Mutating a minibinder against the ribonuclease VapC

The target is the bacterial ribonuclease VapC.

Target sequence: MRILLDTNTYVAFQYGHPGVVECVARATGIDFSTVVAGELLHGFHKGGRFDENRQRLHDFLSRPEVNVLPVTLNTADRFGRIMAALRTKGCPIPVNDVWIAAHAFESGADLVTFDRHFEAVEGLALKLITL

Starting binder sequence: MDALIRKYLDAAKEAKKDPSEETAKTLANARIEIKRNGASPFLLYMLPDIAYNIIHPDVDDEDREIADKAYDAFKKLIADFDNQ

In silico complex, binder last:
Amino acid sequence: MRILLDTNTYVAFQYGHPGVVECVARATGIDFSTVVAGELLHGFHKGGRFDENRQRLHDFLSRPEVNVLPVTLNTADRFGRIMAALRTKGCPIPVNDVWIAAHAFESGADLVTFDRHFEAVEGLALKLITL
Amino acid sequence: MDALIRKYLDAAKEAKKDPSEETAKTLANARIEIKRNGASPFLLYMLPDIAYNIIHPDVDDEDREIADKAYDAFKKLIADFDNQ
């Protein structure tokens, strides 16, 4: 089973959240969204440990088990379809989360998240973890 | 495996609360048990970083030197085991 961590579950993994660590331990591989990487790098500027956190992310992404997903026209097509479906349902979610969901769809990975609002995205494979 | 992972994470929390050679040894034994039970190379690679993040105090914490010593003791114990 391949998984995709969102921004919060990546951080939770690094700090030893049992449910997320167990999920990673069972995974056969990790797909990783460049949108998540962007959110993490932005967040690292808010603390006093930017260089350390950036190196830790780089080390994680360099592992052969980790496949980094660029944003492509295929990603954008999926993004547009998800956005349109959410508008029809009246279930808006943050725009970056739609990009992350598009990457999970594109790769076929289970999206590992704490956030129930991803349930509004039809056909998305979710692994909902409790805090 | 889930029980072993929780044991490891609990050992790291104890090493945060009481950084010492004893808690470092408990953490190292928990990691060794995970390895002996067929953990993936990725999990084994990441477990020390996870322990570091749990043990390492906030910036400017007066306990930083003691936490560093405990983490270093843990790292040495698992390196010694892995090199057998």

Every structure and every effect on binding described here is computed rather than measured.

The first candidate puts isoleucine in place of Arg6, valine in place of Leu43 and glutamate in place of Tyr45. Arg6 forms a salt bridge with target Glu22, while Leu43 and Tyr45 rest against target Ala25 and Arg63. Predicted affinity falls sharply, and no reliable complex emerges. Losing the salt bridge and reducing side-chain bulk may both contribute. The starting design remains the incumbent.

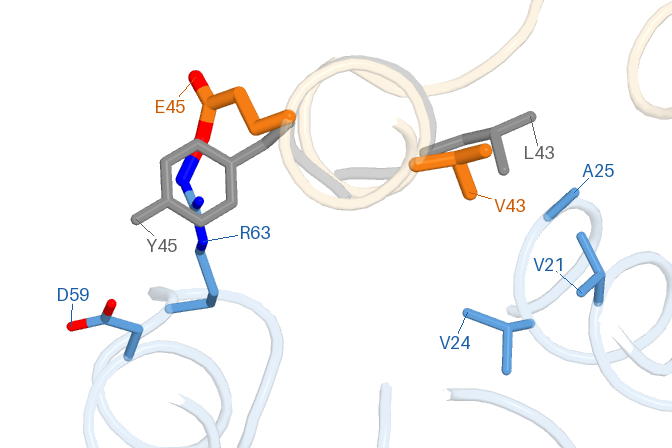
Valine for Leu43 and glutamate for Tyr45 near target Ala25 and Arg63, with old side chains gray, new ones orange and target residues blue. Throughout, dashed lines are the polar contacts of just the one model drawn; the text goes by what most predictions agree on, which may be fewer bonds.

Next come histidine in place of Asp2, tyrosine in place of Ile50 and tryptophan in place of Val59. The originals pair with target Arg26, touch target Phe13 and touch target Arg49, respectively. The predicted loss is large, and the binder's placement becomes uncertain. A salt bridge is sacrificed, and the bulky rings may not fit.

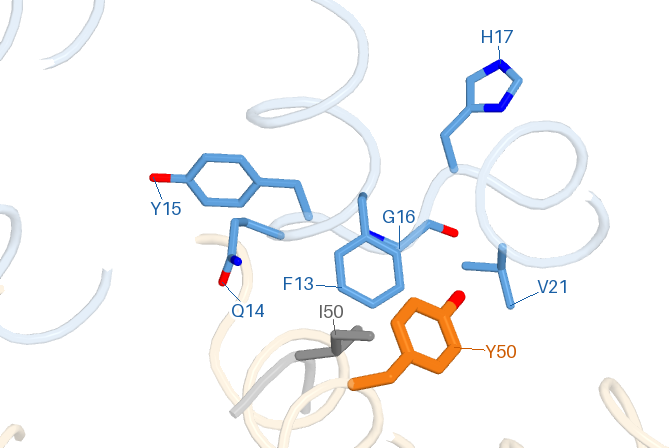
Tyrosine for Ile50 near target Phe13, Gln14 and Tyr15.

The third candidate has glutamate in place of Pro57, a loop residue with no consistent target contact. Predicted affinity rises. Glu57 lies against target Tyr15, suggesting that its longer side chain extends the interface, although freeing the loop from proline could also help. This becomes the incumbent.

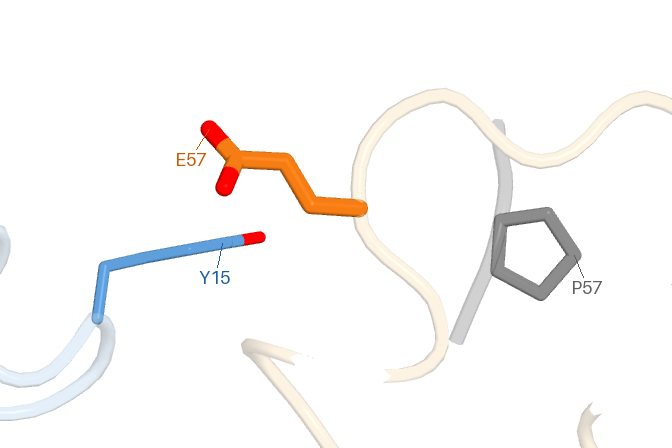
Glutamate for Pro57 beside target Tyr15, with the old binder superimposed on the new pose.

Phenylalanine in place of Leu43 and tryptophan in place of Tyr45 alter the third helix where it meets target Ala25 and Arg63. With them comes glutamate in place of Arg64, which pairs with target Glu52 but sits near the like-charged target Arg49. Predicted binding is essentially unchanged. Phe43 adds target Val21, and Trp45 adds target Asp59 and Phe60, but the salt bridge goes and binder Phe42 leaves target Val24. Gains and losses may cancel, and the incumbent stays.

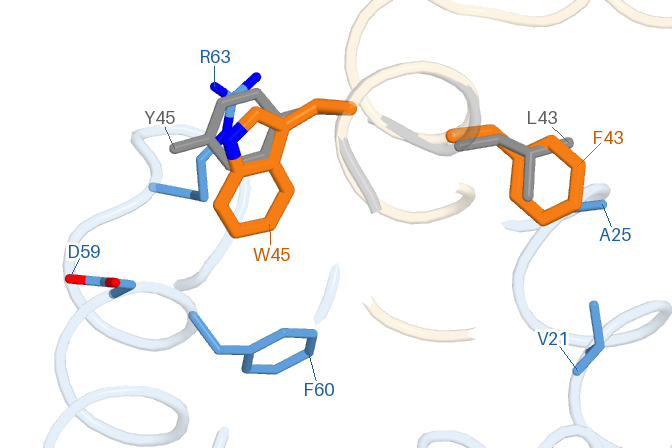
Tryptophan for Tyr45 and phenylalanine for Leu43 near target Val21, Ala25, Asp59, Phe60 and Arg63.

In the first helix, isoleucine goes in place of Leu9, which covers target Gly16 and Pro18. Predicted affinity holds steady. Ile9 keeps those neighbors and reaches target Val21, so a similarly sized hydrophobic side chain seems to serve equally well. The mutation is not kept.

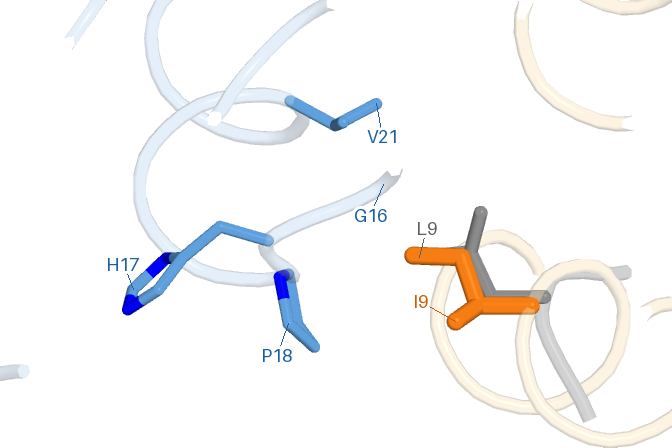
Isoleucine for Leu9 near target Gly16, Pro18 and Val21.

Another candidate combines valine in place of Leu9, leucine in place of Phe42 and methionine in place of Leu43. Leu9 and Leu43 touch target Pro18 and Ala25, while Phe42 nestles among target Val24, Ile30, Phe60, Arg63, Glu65 and Val66. Predicted affinity decreases steeply. Met43 gains target Val21, but Val9 loses Pro18, and Leu42 loses Phe60, Arg63 and Val66. The Asp2 salt bridge also disappears. The smaller side chains probably leave hydrophobic surface uncovered.

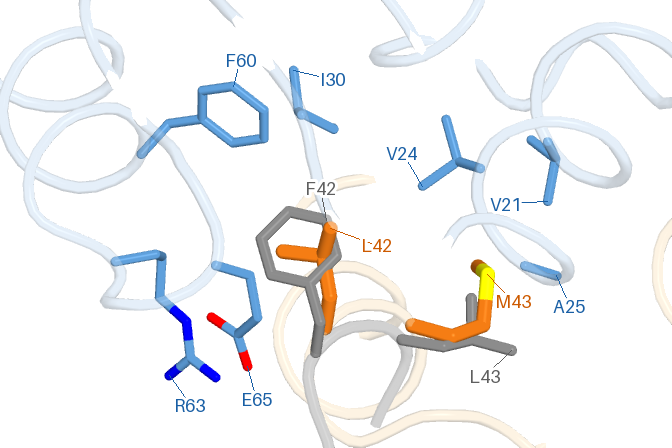
Leucine for Phe42 and methionine for Leu43 near target Val24, Ala25, Ile30 and Phe60.

Now phenylalanine goes in place of Leu9, tyrosine in place of Phe42 and glutamine in place of Asp49. The first two occupy the patches just described, and Asp49 only grazes target Gln14. A large predicted loss follows, with no dependable binding geometry. The hydroxyl of Tyr42 may suit its largely nonpolar pocket poorly, though the other mutations could be responsible.

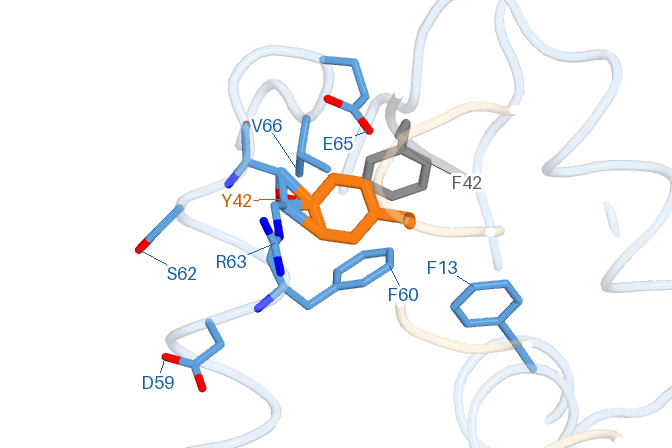
Tyrosine for Phe42 near target Phe60, Arg63, Glu65 and Val66.

Isoleucine in place of Leu9 returns, with leucine in place of Met46 and methionine in place of Asn53. Met46 touches target Phe13 and Phe60, and Asn53 hydrogen-bonds to target Gln14 and Arg56. Predicted binding is greatly reduced. Leu46 keeps its neighbors, but Met53 makes none of those hydrogen bonds, and binder Phe42 loses part of its pocket. Since Ile9 alone is tolerated, suspicion falls on the other two.

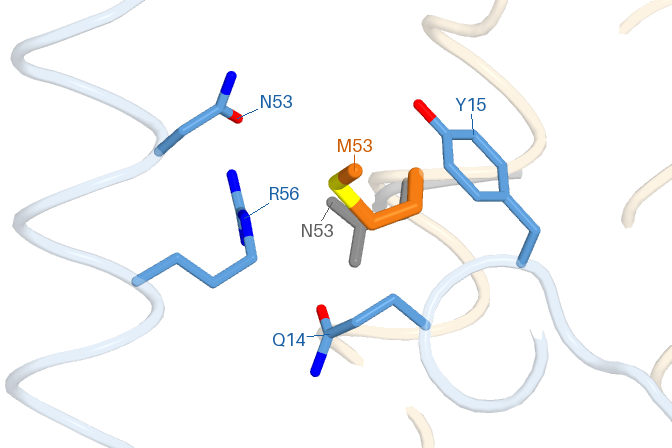
Methionine for Asn53 near target Gln14, Tyr15 and Arg56.

Arginine in place of Tyr45 changes a residue that leans on target Arg63. Predicted binding is about the same. Arg45 keeps the contact despite the like charges, perhaps because arginines can stack their flat ends. The incumbent is retained.

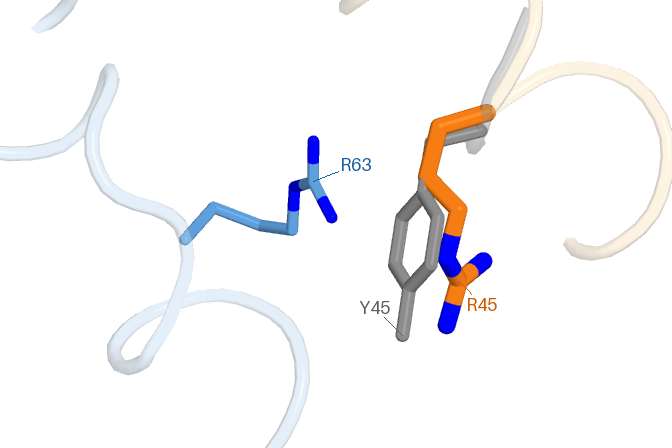
Arginine for Tyr45 beside target Arg63.

The following candidate has threonine in place of Ser20, lysine in place of Ser40 and asparagine in place of Asp49. Neither loop serine has a steady target contact, and Asp49 just brushes target Gln14. Predicted affinity increases. Lys40 hydrogen-bonds to the backbone of target Arg26 and Ala27, Asn49 and the unchanged Tyr45 both hydrogen-bond to target Asp59, and Thr20 makes no lasting contact. Lysine's reach and the removal of a negative charge near Asp59 are plausible reasons, but neither is tested alone. All three mutations enter the new incumbent.

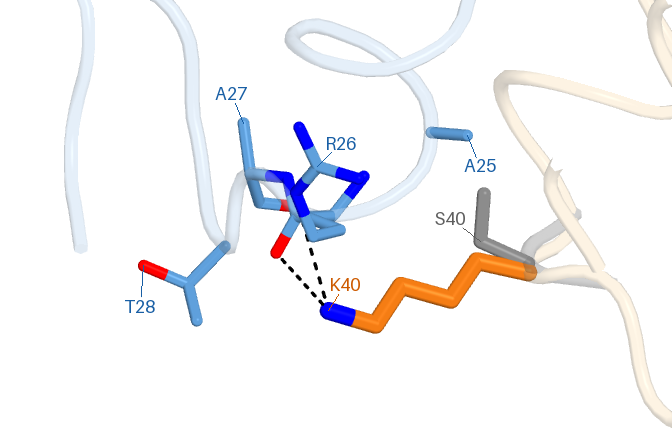
Lysine for Ser40 near target Ala25, Arg26, Ala27 and Thr28.

Lysine then goes in place of binder Asn53, the hydrogen-bonding partner of target Gln14 and Arg56. Predicted affinity falls. Lys53 bonds instead to target Tyr15 and the target's own Asn53, and it brings positive charge close to Arg56. Binder Tyr45 also lets go of target Asp59. As with methionine, losing the original hydrogen bonds is a likely cost, here compounded by repulsion.

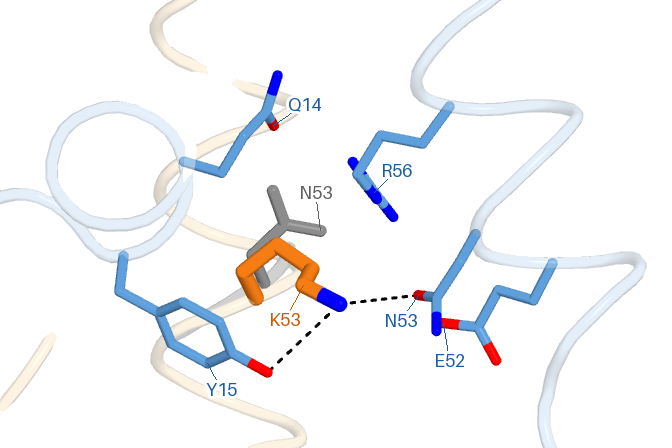
Lysine for binder Asn53 near target Gln14, Tyr15, Asn53 and Arg56.

Serine in place of Phe42 removes the ring from the pocket around target Val24, Ile30 and Phe60. The result is a predicted loss. Ser42 hydrogen-bonds to target Glu65 and still touches Phe60 and Arg63, but no longer reaches Val24, Ile30 or Val66. New polar contacts apparently cannot replace the buried hydrophobic surface.

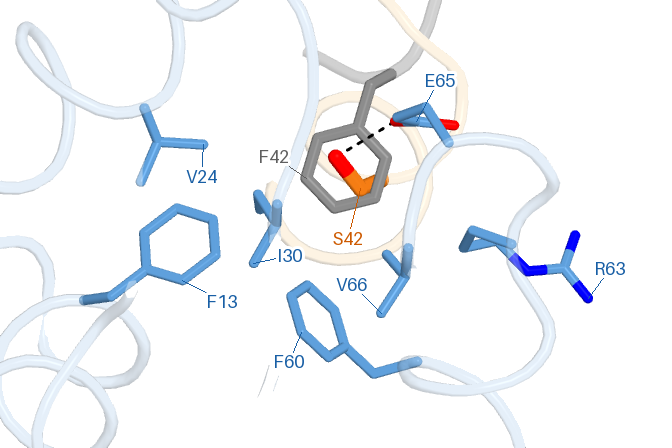
Serine for Phe42 near target Val24, Ile30, Phe60, Glu65 and Val66.

The next mutations are glycine in place of Pro41, proline in place of Asn49 and aspartate in place of Phe81. Pro41 skims target Arg63 and Glu65, Asn49 bonds to target Asp59, and Phe81 has no regular target contact. Predicted affinity drops heavily, and the complex cannot be modelled with confidence. Proline within the third helix and a charge replacing a hydrophobic residue in the fourth could both destabilize the fold.

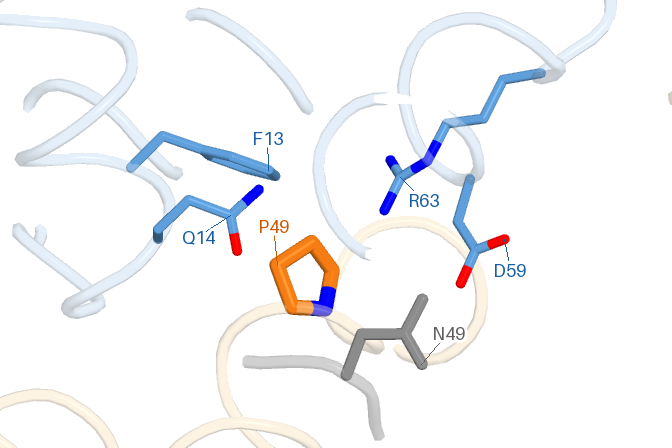
Proline for Asn49 near target Gln14, Asp59 and Arg63.

Alanine in place of Asp10 alters a first-helix position without steady target contact. Predicted binding is unchanged, or nearly so. Ala10 likewise stays clear of the target, which probably explains the indifference, and the incumbent stands.

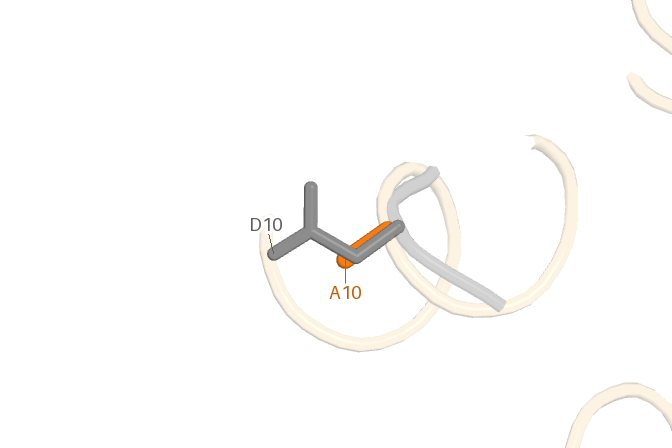
Alanine for Asp10, with no target residue close enough to draw.

A further candidate carries tyrosine in place of Leu9, asparagine in place of Pro41 and leucine in place of Met46. Leu9 now touches target Gly16, Pro18 and Val21, Pro41 sits at the interface's edge, and Met46 meets target Phe13 and Phe60. Predicted binding is much reduced, with no trustworthy pose. Both an aromatic at position 9 and Leu46 appear in earlier large losses, hinting at poor fit, but neither is isolated.

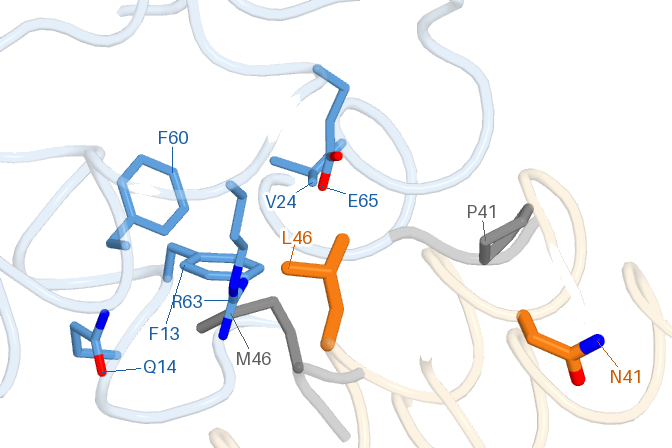
Leucine for Met46 and asparagine for Pro41 near target Phe13, Phe60, Arg63 and Glu65.

Phenylalanine goes in place of both Leu43 and Met46, and valine in place of Ile54. The originals touch target Ala25, the Phe13 and Phe60 pair, and Tyr15, respectively. Predicted affinity decreases greatly. Phe43 adds target Val21 and Val24, and Phe46 adds Arg63, but Val54 hardly reaches Tyr15, and binder Lys40 and Asn49 lose hydrogen bonds. Phe43 appeared earlier without a net loss, so crowding at 46 or shortening at 54 seems likelier to be the cause.

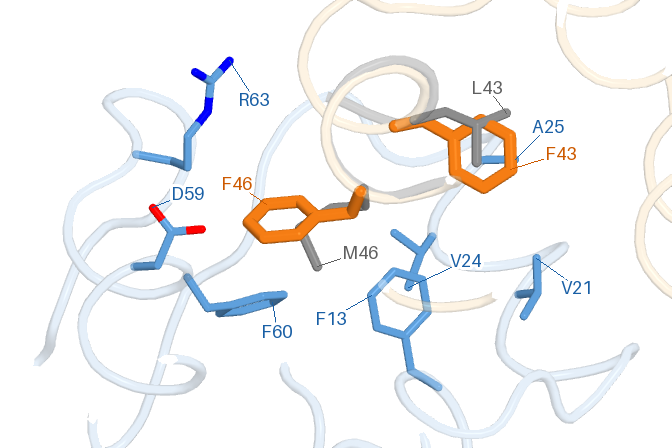
Phenylalanine for Met46 and Leu43 near target Phe13, Val21, Val24, Ala25 and Phe60.

Arginine in place of Lys40 comes with valine in place of Phe42 and arginine in place of Ile50. Lys40 bonds to the target backbone, Phe42 fills its pocket, and Ile50 touches target Phe13. There is a large predicted loss, and the binding mode is unresolved. Valine probably underfills the pocket, while Arg50 puts charge at a hydrophobic contact.

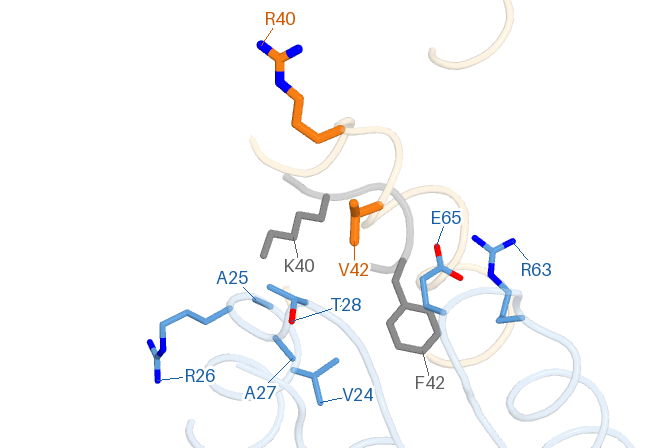
Valine for Phe42 and arginine for Lys40 near target Val24, Arg26, Ala27 and Glu65, with the variant superimposed on the earlier pose.

Valine in place of Pro41, glutamine in place of Tyr52 and proline in place of Asn53 all lie in the binder's third helix. Pro41 and Tyr52 make only glancing contacts, whereas Asn53 bonds to target Gln14 and Arg56. Predicted affinity falls a long way, and no convincing complex forms. Proline cannot reproduce those bonds and may distort the helix.

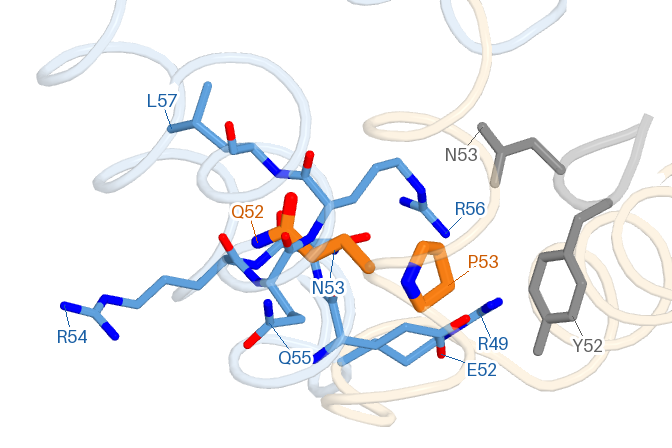
Proline for Asn53 and glutamine for Tyr52 near target Glu52 and Arg56, with the variant superimposed on the earlier pose.

The best design is therefore the incumbent carrying Thr20, Lys40, Asn49 and Glu57. Its predicted binding is greatly improved over the start, and its interface is modelled with confidence.

Final binder sequence: MDALIRKYLDAAKEAKKDPTEETAKTLANARIEIKRNGAKPFLLYMLPNIAYNIIHEDVDDEDREIADKAYDAFKKLIADFDNQ

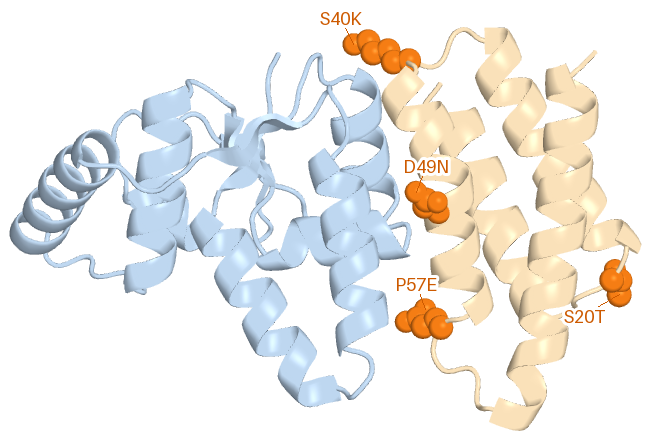
The final complex, with the target pale blue, the binder pale orange and side chains that differ from the start as orange spheres.

Against VapC, the predictions favor a hydrophobic center with well-matched polar edges. Single mutations give the clearest support to binder Phe42, filling the pocket around target Val24, Ile30, Phe60 and Val66, and to binder Asn53, whose neutral amide bonds to target Gln14 and Arg56. Less direct evidence favors keeping binder Met46, Ile50 and Ile54 against target Phe13, Phe60 and Tyr15, along with the salt bridges from binder Asp2 and Arg6. Position 9 accepts leucine or isoleucine, and position 45 tyrosine or arginine.

The predicted gains come at the margins, from binder Glu57 against target Tyr15 and from the combination that brings binder Lys40 to the target backbone and Asn49 to target Asp59. The predictions disfavor shrinking Phe42 or putting positive charge at binder position 53. More tentatively, they warn against aromatics at 9, 46 or 50, and against proline within the third helix.